# Side-chain swaps in an antibody Fv against a DUF4160 protein

The binder covers a largely helical face and an adjoining loop of the DUF4160 domain-containing protein from Campylobacterales. This surface mixes glutamates and histidines with greasy side chains. All structures and changes in binding described here come from computer prediction, and none has been measured at the bench.

Target sequence: MNLPTVLRVDGFRFFFFSDEHLPIHIHVEKGDGYMRVELETFKVTKKYKLSTNDEKKILALIEEHQHELMGAWHEYFNC

Starting Fv: VH: EVQLQQSGAELVKPGASVKLSCTASGFPFAVAYMHWVKQRPEQGLEWIGRINIANDETKYDPKFQGKATITADTSSNTAYLQLSSLTSEDTAVYYCARGKLMNYWGQGTTLTVSS VL: DIVLTQSQKFMSTSVGDRVSVTCKASQNVKKYLAWYQQKPGQSPKALIYSAAYRHSGVPDRFTGSGSGTDFTLTISNVQSEDLAEYFCQQDYSSILTFGGGTKLEIK

Predicted complex (target, then binder):
């Protein structure tokens, strides 16, 4: 099943899996790299093959787009 | 766990300056949005401004231009609110809050301006 | 500045009731309207963002509705711990503003 892409910026793809559950979180990929972040706390719950610089960029983008990302979660999962 | 710990109560004289602090833990401070909010009993909540720590960009309500200066220090994970030329109108509780959604708040700092 | 008006400064209700707190914006803020709860002696707590979405941990008896200029926070099945002041806040503008607040008393 295709997973909804919420945002594409600076080579990062922000997306949800089809069966997400709480807490609200976002998945981010760049090439082989991957990161998962809780949208309300900004807690990084998984990180794989991302540089420290990429991690900082992702977190800054999540901060800037928090409204859009949380809104998209509610839109996709009706809650 | 996200926490914002604010500095203790301040008693200052009119005309002086004060610098209030808000120390953060449990989240990536260096990329955070941090806001400052003033509360007086009959005036409710007033947004002072915010800093985008990632690039040090600040935005202020025009009412606080020249009164308030917001800064951050990533080495200590601390945001600051400096208030200048204090008057009795500056007597209030001041809160820091985090994020575009302002979903985490500090405990508040009481500032009393009295001669 | 965008002015947010909460026309009721005080409201009184009973446990189990439904109460609605209103907020009117001086110009169209789309859905960029939030609600905060402040219990006596405490910091504000975020309840609702984007007019209608609850923050995590907020009971589902709190619902937000509206868009544009007219917004409502509805508290169903009111509980004694809901004694608080409720503020609306807009972030449509780069200059954020709050409503004047509505104090809810529980009989």
């Amino acid at each position: 099943m295709n997973l909804p892409t919420v945002l594409r910026v600076d080579g990062f793809r922000f997306f949800f899996f089809s069966d997400e559950h709480l807490p609200i979180h976002i998945h981010v990929e760049k090439g082989d790299g991957y990161m998962r972040v809780e949208l309300e706390t900004f807690k990084v719950t998984k990180k794989y093959k991302l540089s420290t610089n990429d991690e900082k960029k992702i977190l800054a983008l999540i901060e800037e787009h928090q409204h859009e990302l949380m809104g998209a979660w509610h839109e996709y999962f009706n809650c | 766990e996200v926490q914002l710990q604010q500095s203790g109560a301040e008693l200052v004289k009119p005309g002086a300056s004060v610098k209030l602090s808000c120390t953060a833990s449990g989240f990536p401070f260096a990329v955070a949005y941090m806001h400052w909010v003033k509360q007086r009993p009959e005036q409710g909540l007033e947004w002072i401004g915010r800093i985008n720590i990632a690039n040090d960009e600040t935005k202020y309500d025009p009412k606080f231009q020249g009164k308030a200066t917001i800064t951050a220090d990533t080495s200590s994970n601390t945001a600051y609110l400096q208030l200048s030329s204090l008057t009795s109108e500056d007597t209030a509780v001041y809160y820091c809050a985090r994020g575009k959604l302002m979903n985490y708040w500090g405990q508040g700092t009481t500032l009393t301006v009295s001669s | 500045d965008i002015v947010l008006t909460q026309s009721q400064k005080f409201m009184s209700t009973s446990v189990g009731d439904r109460v609605s707190v209103t907020c009117k914006a001086s110009q169209n803020v789309k859905k960029y309207l939030a609600w905060y709860q402040q219990k006596p002696g405490q910091s504000p707590k975020a309840l609702i963002y984007s007019a209608a979405y609850r923050h995590s941990g907020v009971p589902d008896r709190f619902t937000g509705s509206g868009s544009g200029t007219d917004f409502t926070l509805t508290i169903s099945n009111v509980q004694s711990e809901d004694l608080a002041e409720y503020f609306c806040q807009q972030d449509y503008s780069s200059i954020l503003t709050f409503g004047g607040g509505t104090k809810l008393e529980i009989k």

Numbering is sequential along each chain. Binder residues are marked heavy or light, and all others belong to the target. At the start, the heavy chain meets the E40–F42 loop and the helical surface from L59 to M70, while the light chain reaches E40 and H67–H74. Each trial is compared with the baseline, the best design so far.

## Trial 1: heavy G99V

Heavy G99V, in CDR-H3, leaves predicted binding about level. The glycine only grazes E63 and Q66, and the valine only Q66. Heavy K100 shifts its packing from E64 to Q66 and H67, and heavy L101 reaches L39, but heavy V2 and heavy R98 let go of the target loop. These gains and losses may cancel.

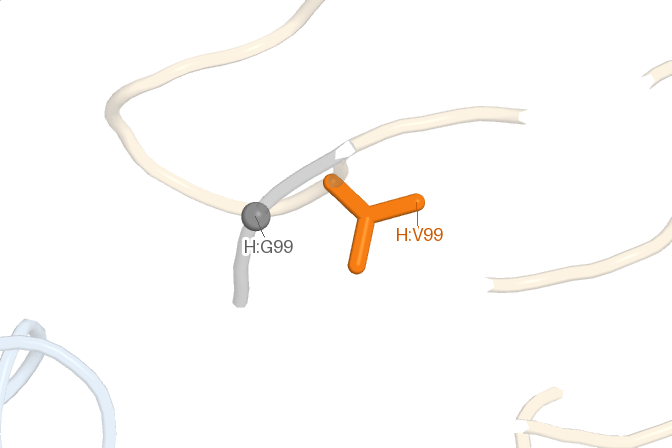
Heavy G99V, with the old binder laid onto the new pose and no target residue near enough to draw; close-ups show old side chains in gray, new ones in orange and target residues in blue. These views use one predicted model apiece and draw its polar contacts as dashes; a bond that most other predictions lack is treated as absent in the text.

## Trial 2: heavy V31F

Heavy V31F, in CDR-H1, comes out behind in the prediction. The phenylalanine keeps the valine's packing on L59 and A60 and adds K56, while light D91 stops packing on H67. The larger ring may disturb how the rest of the Fv sits.

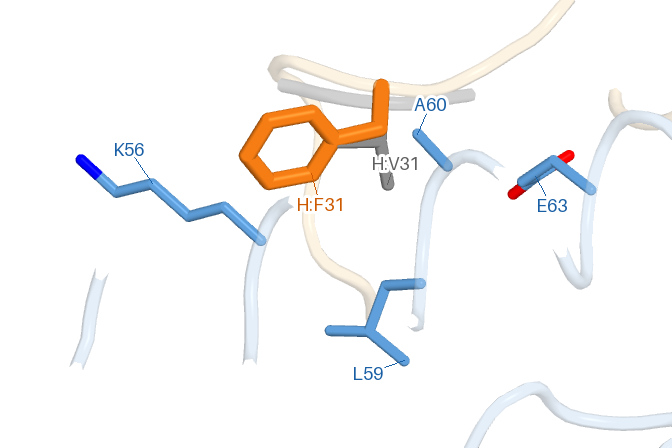
Heavy V31F with target K56, L59, A60 and E63.

## Trial 3: heavy G99V + light Y49L + light A52S

Combining heavy G99V with framework swap light Y49L and CDR-L2 swap light A52S makes no real difference to the calculation. The pose moves. Light Y49 packs on M70 and H74 and hydrogen-bonds to H74, whereas the leucine finds no lasting partner. Light S52 merely brushes H74 and C79. New packing by CDR-H3 on Q66, L39 and E40 may compensate.

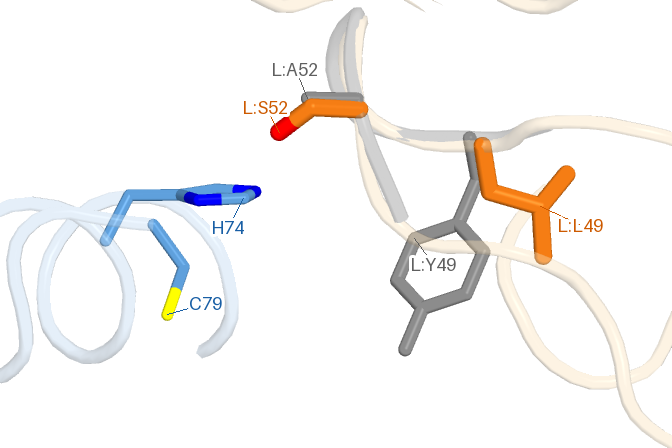
Light Y49L + light A52S near target H74 and C79, with the old binder laid onto the new pose.

## Trial 4: heavy N103L

With heavy N103L, in CDR-H3, the design is expected to be a stronger binder. The asparagine's hydrogen bond to the E40 backbone gives way to leucine packing against E40. Glutamate has nonpolar carbons behind its charged tip, and covering them may be worth more than a hydrogen bond that water can also supply. This design becomes the baseline.

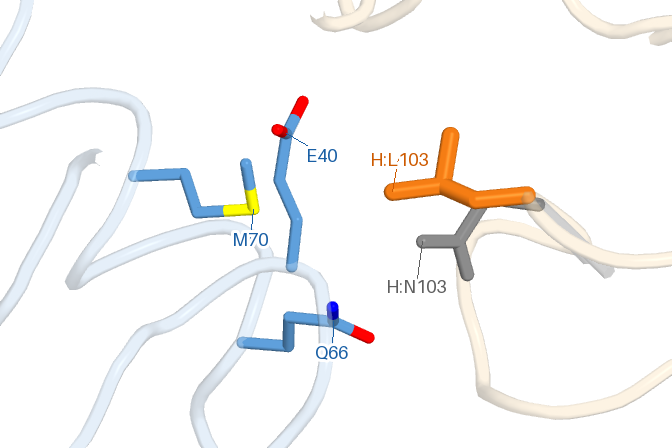
Heavy N103L with target E40, Q66 and M70.

## Trial 5: heavy G99V

On the new baseline, heavy G99V is strongly disfavored by the calculation. The glycine lies just within reach of E63 and Q66, but with valine the model cannot place the binder reliably. Since the same swap is neutral beside heavy N103, the branched side chain may restrict the loop differently beside heavy L103.

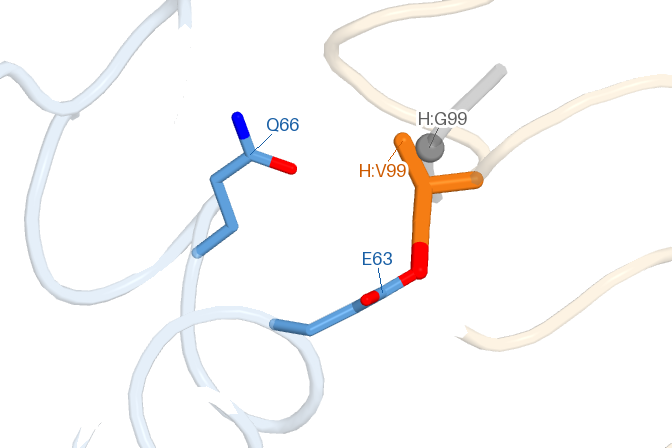
Heavy G99V with target E63 and Q66.

## Trial 6: heavy F27W + heavy K100R + heavy Y104R

Heavy F27W in CDR-H1, joined by heavy K100R + heavy Y104R in CDR-H3, comes out far behind in the prediction. The tryptophan gains packing on F42, and heavy R100 keeps the lysine's hydrogen bond to the E64 backbone while adding contacts with E63. Heavy R104, however, loses the tyrosine's hold on E40 and T41. That loss is a plausible cause, though no swap is isolated here.

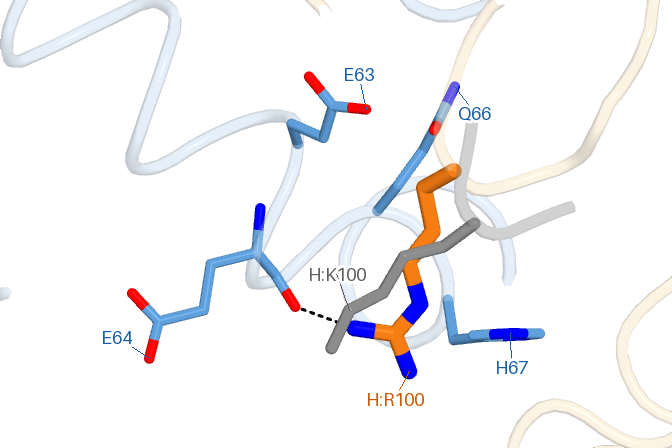
Heavy K100R with target E63, E64, Q66 and H67.

## Trial 7: light Y49R

Light Y49R is expected to make a much weaker binder. The framework tyrosine rests against M70 and H74, and with arginine no dependable pose emerges. Leucine is tolerated here in trial 3, in combination, so the trouble may be a charge beside methionine more than the missing ring.

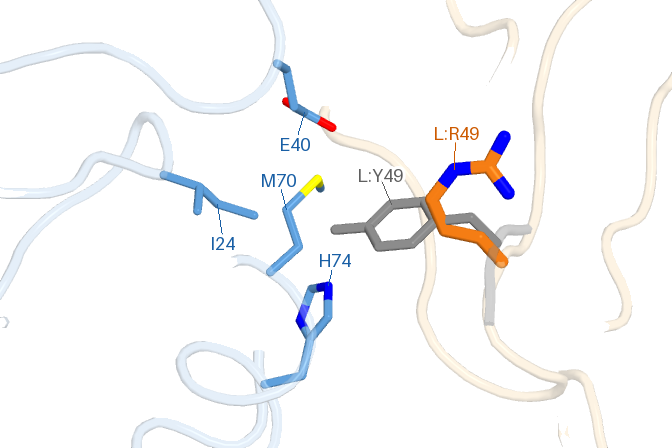
Light Y49R with target I24, E40, M70 and H74.

## Trial 8: heavy P28T + heavy A54V + light S93N

The calculation disfavors heavy P28T + heavy A54V + light S93N. In CDR-H1, the threonine retains the proline's contact with L59 but loses F42. The other swaps, in CDR-H2 and CDR-L3, have no stable target contact before or after. Heavy R98 also loses its salt bridge to E63, and heavy L101 leaves M70. Heavy P28T is the likeliest cause, though indirect effects remain possible.

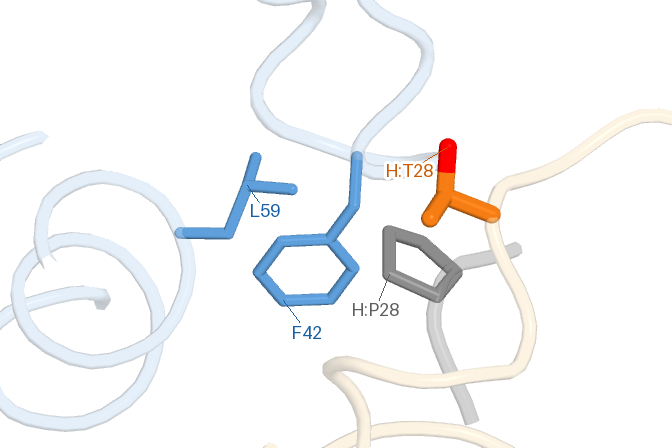
Heavy P28T with target F42 and L59.

## Trial 9: heavy A32T + heavy Y33R + heavy Y104P

Heavy A32T + heavy Y33R + heavy Y104P falls far behind in the prediction. In the baseline, CDR-H1 meets E63 faintly through heavy A32 and more fully through heavy Y33, while heavy Y104 lies on E40 and T41. The variant has no trustworthy pose. Removing two interface rings may be responsible, as may proline's constraint on the CDR-H3 backbone.

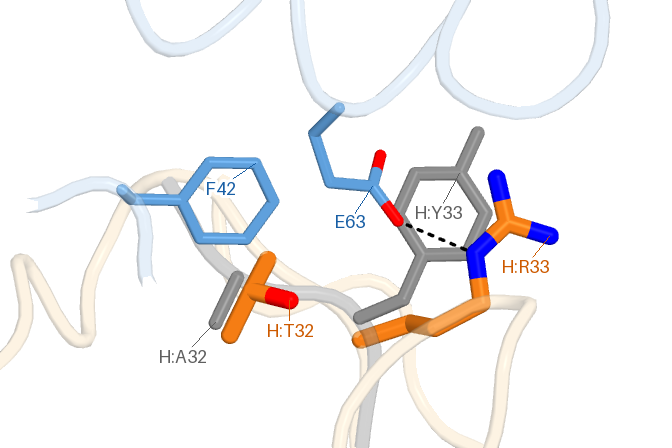
Heavy Y33R + heavy A32T with target F42 and E63.

## Trial 10: heavy A32L

Heavy A32L is neither favored nor disfavored by the calculation. The leucine reaches from CDR-H1 to pack on F42 and E63, which the alanine hardly engages. Heavy R98 meanwhile loses its packing and salt bridge with those same residues, so one side chain seems to substitute for another. The baseline stands.

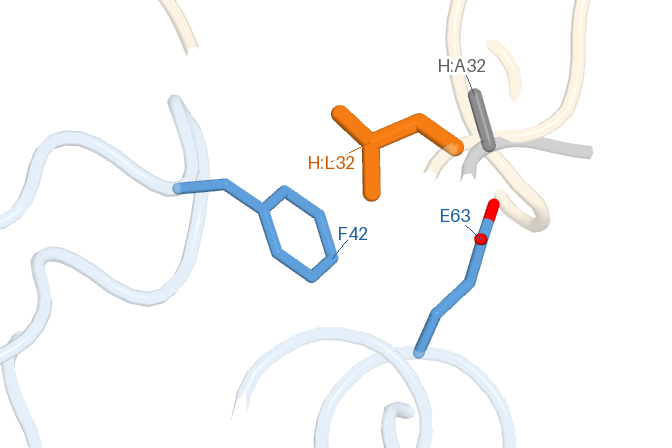
Heavy A32L with target F42 and E63.

## Trial 11: heavy F27S + heavy R98F + heavy Y104S

A weaker binder is expected from heavy F27S + heavy R98F + heavy Y104S. Heavy S27 gains a hydrogen bond to the T41 backbone. In CDR-H3, heavy F98 still packs on F42 but cannot form the arginine's salt bridge with E63, and heavy S104 no longer holds E40 or T41. Either loss could contribute.

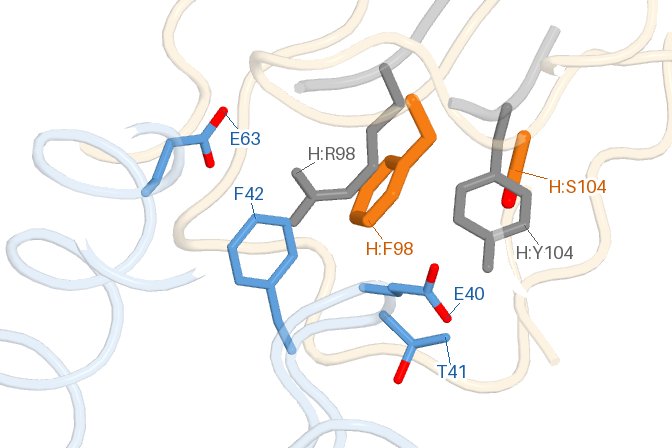
Heavy R98F + heavy Y104S with target E40, T41, F42 and E63.

## Trial 12: light Y53R

Light Y53R, in CDR-L2, is heavily disfavored by the calculation. Both tyrosine and arginine pack on H74, so the contacts do not explain the drop. A flat, neutral ring may suit the histidine better than a flexible cation does.

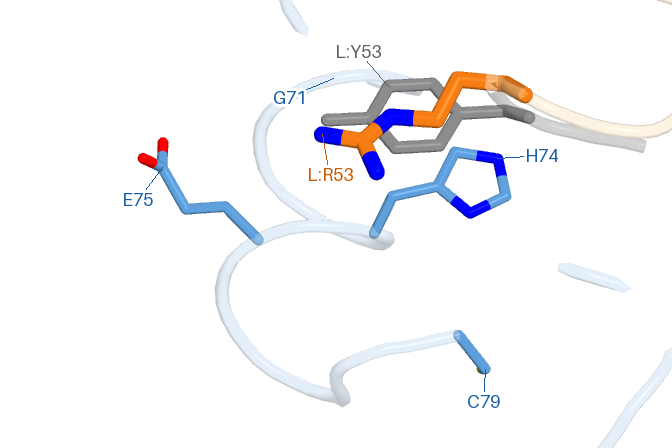
Light Y53R with target G71, H74, E75 and C79.

## Trial 13: heavy P28W

With heavy P28W, the design comes out behind in the prediction. The proline sits against F42 and L59, but the tryptophan settles on neither. Heavy L101 also loses M70, and heavy Y104 loses E40. Taken with the threonine in trial 8, this suggests that proline's compact, rigid shape matters more than size.

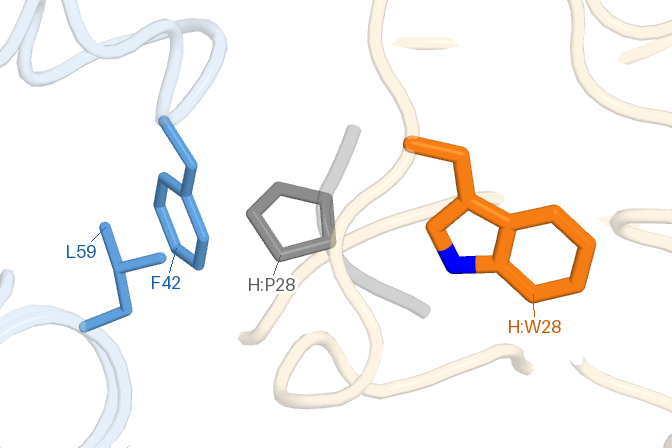
Heavy P28W with target F42 and L59.

## Trial 14: heavy L103N + light K31N + light Y53R

Heavy L103N + light K31N + light Y53R is expected to bind much more weakly. Heavy N103 trades packing on E40 for its original hydrogen bond, reversing trial 4. Light position 31, in CDR-L1, stays off the target. Light R53 still meets H74, but light D91 loses its hydrogen bond to H67. Given trial 12, the arginine alone could account for the drop.

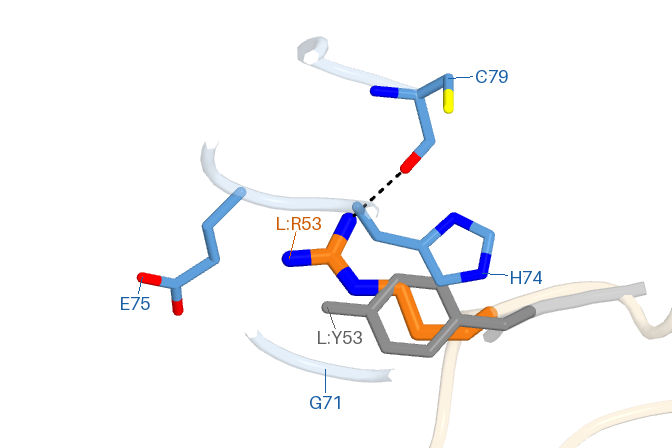
Light Y53R with target G71, H74, E75 and C79.

## Trial 15: heavy A32K

The calculation disfavors heavy A32K. Where the alanine only skims E63, the lysine packs on A60 and makes a backbone hydrogen bond to E63, but forms no salt bridge. CDR-H1 gains contacts with K56 and L59, while heavy V31 loses L59 and A60. Since leucine is tolerated here, a poorly paired charge is a possible cost.

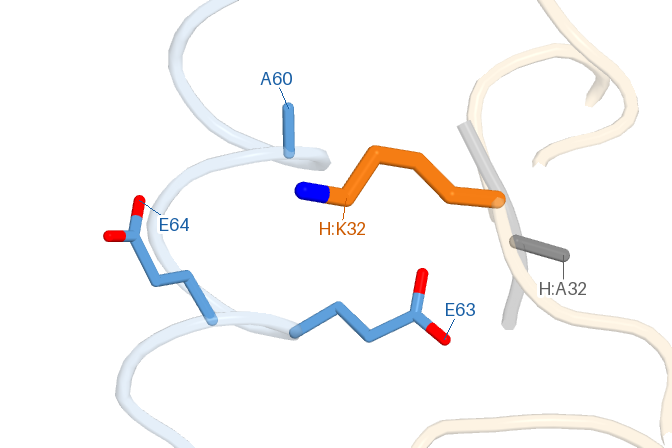
Heavy A32K with target A60, E63 and E64.

## Trial 16: heavy Y104Q

Heavy Y104Q trails the baseline by a wide margin in the prediction. The tyrosine packs on E40 and T41, whereas the glutamine scarcely reaches E40, and a new hydrogen bond from light Y53 to E75 does not make up the difference. This lone swap suggests that the ring matters, and that its removal contributes in trials 6, 9 and 11.

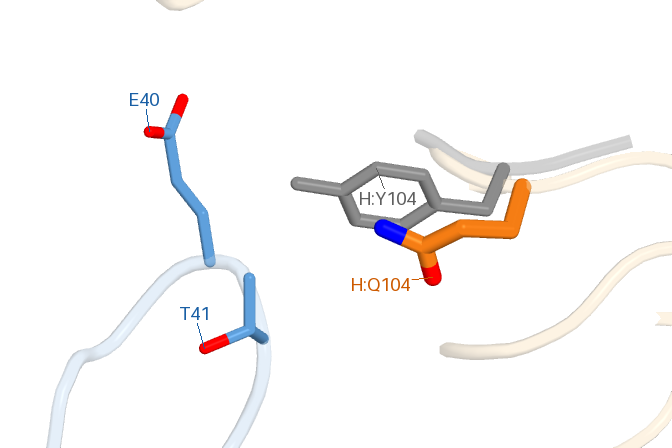
Heavy Y104Q with target E40 and T41.

## Trial 17: heavy P28S + heavy Y33S + heavy L101R

A far weaker binder is expected from heavy P28S + heavy Y33S + heavy L101R. The two serines remove side chains that pack on F42, L59 and E63, and the arginine puts a charge where the CDR-H3 leucine meets Q66, H67 and M70. The resulting pose is too uncertain to read, so the effects cannot be separated.

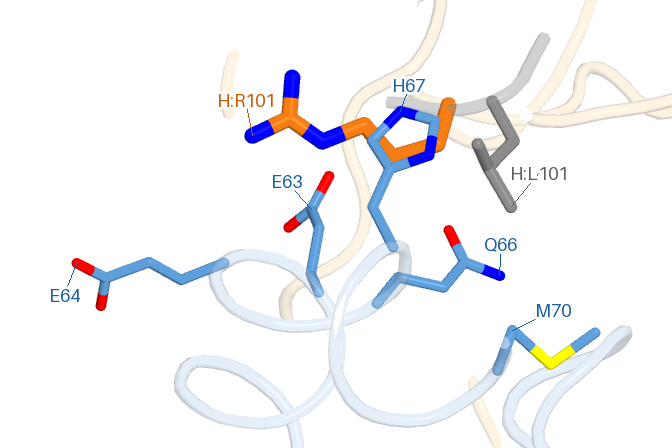
Heavy L101R with target E63, E64, Q66, H67 and M70.

## Trial 18: heavy A32L + heavy G99V + light Y49L

Heavy A32L + heavy G99V + light Y49L comes out ahead in the prediction. The binder shifts on the target. In place of faint alanine and glycine contacts, heavy L32 packs on A60 and makes a backbone hydrogen bond to E63, and heavy V99 packs on F42 and E63. Light L49 gives up H74 but keeps M70. Heavy V31 moves from L59 and A60 to F42, and heavy A30 meets K56 and L59.

On this same baseline, heavy A32L alone is neutral and heavy G99V alone is strongly disfavored, while light Y49L is never tried alone. The swaps may therefore support the new pose jointly. All three are carried forward.

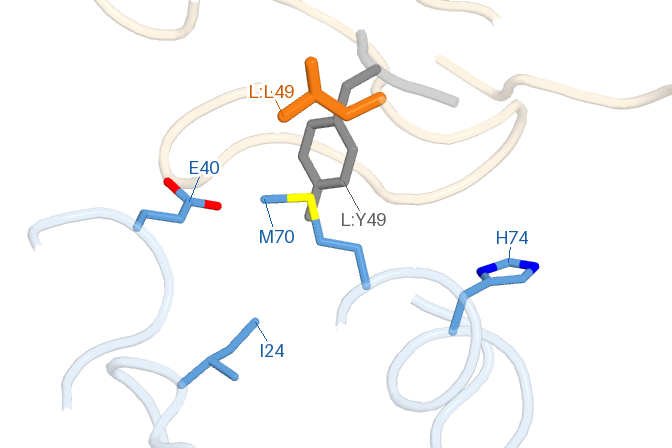
Light Y49L with target I24, E40, M70 and H74.

## The resulting design

The best design overall carries heavy A32L + heavy G99V + heavy N103L + light Y49L. It comes out far ahead of the start in the prediction, with moderate confidence in the modelled interface.

Final Fv: VH: EVQLQQSGAELVKPGASVKLSCTASGFPFAVLYMHWVKQRPEQGLEWIGRINIANDETKYDPKFQGKATITADTSSNTAYLQLSSLTSEDTAVYYCARVKLMLYWGQGTTLTVSS VL: DIVLTQSQKFMSTSVGDRVSVTCKASQNVKKYLAWYQQKPGQSPKALILSAAYRHSGVPDRFTGSGSGTDFTLTISNVQSEDLAEYFCQQDYSSILTFGGGTKLEIK

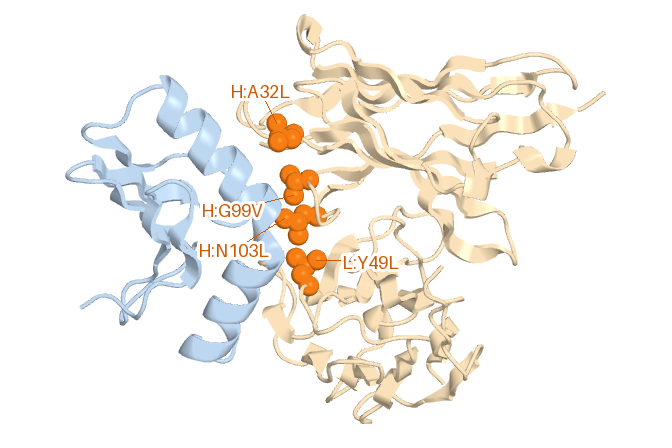
The whole final complex, with the target in pale blue, the binder in pale orange and side chains that differ from the start as orange spheres.

## What this target wants from a binder

The predictions favor compact nonpolar side chains around F42, L59 and A60, supplied by heavy P28, heavy V31, heavy L32 and heavy V99. The last two help only in a combination that includes light L49. Further along the helix, heavy L101 covers Q66, H67 and M70, with light L49 also on M70.

At E40, the predictions favor leucine at heavy 103 and tyrosine at heavy 104, which now hydrogen-bonds to the E40 backbone. Light Y53 is also worth keeping: in the final pose it packs on I24, L39, E40, M70 and W73.

Polar partners complete the modelled interface, though their separate contributions are untested. Heavy Y33 and heavy K100 engage E63 and E64, the lysine forming a salt bridge with E64. Light S50 and light D91 hydrogen-bond to H67, and light H55 to E40.

The calculation disfavors large rings at heavy 28 and heavy 31, and every design lacking heavy Y104. Despite the target's glutamates, it also disfavors added positive charge at heavy 32, light 49 and light 53.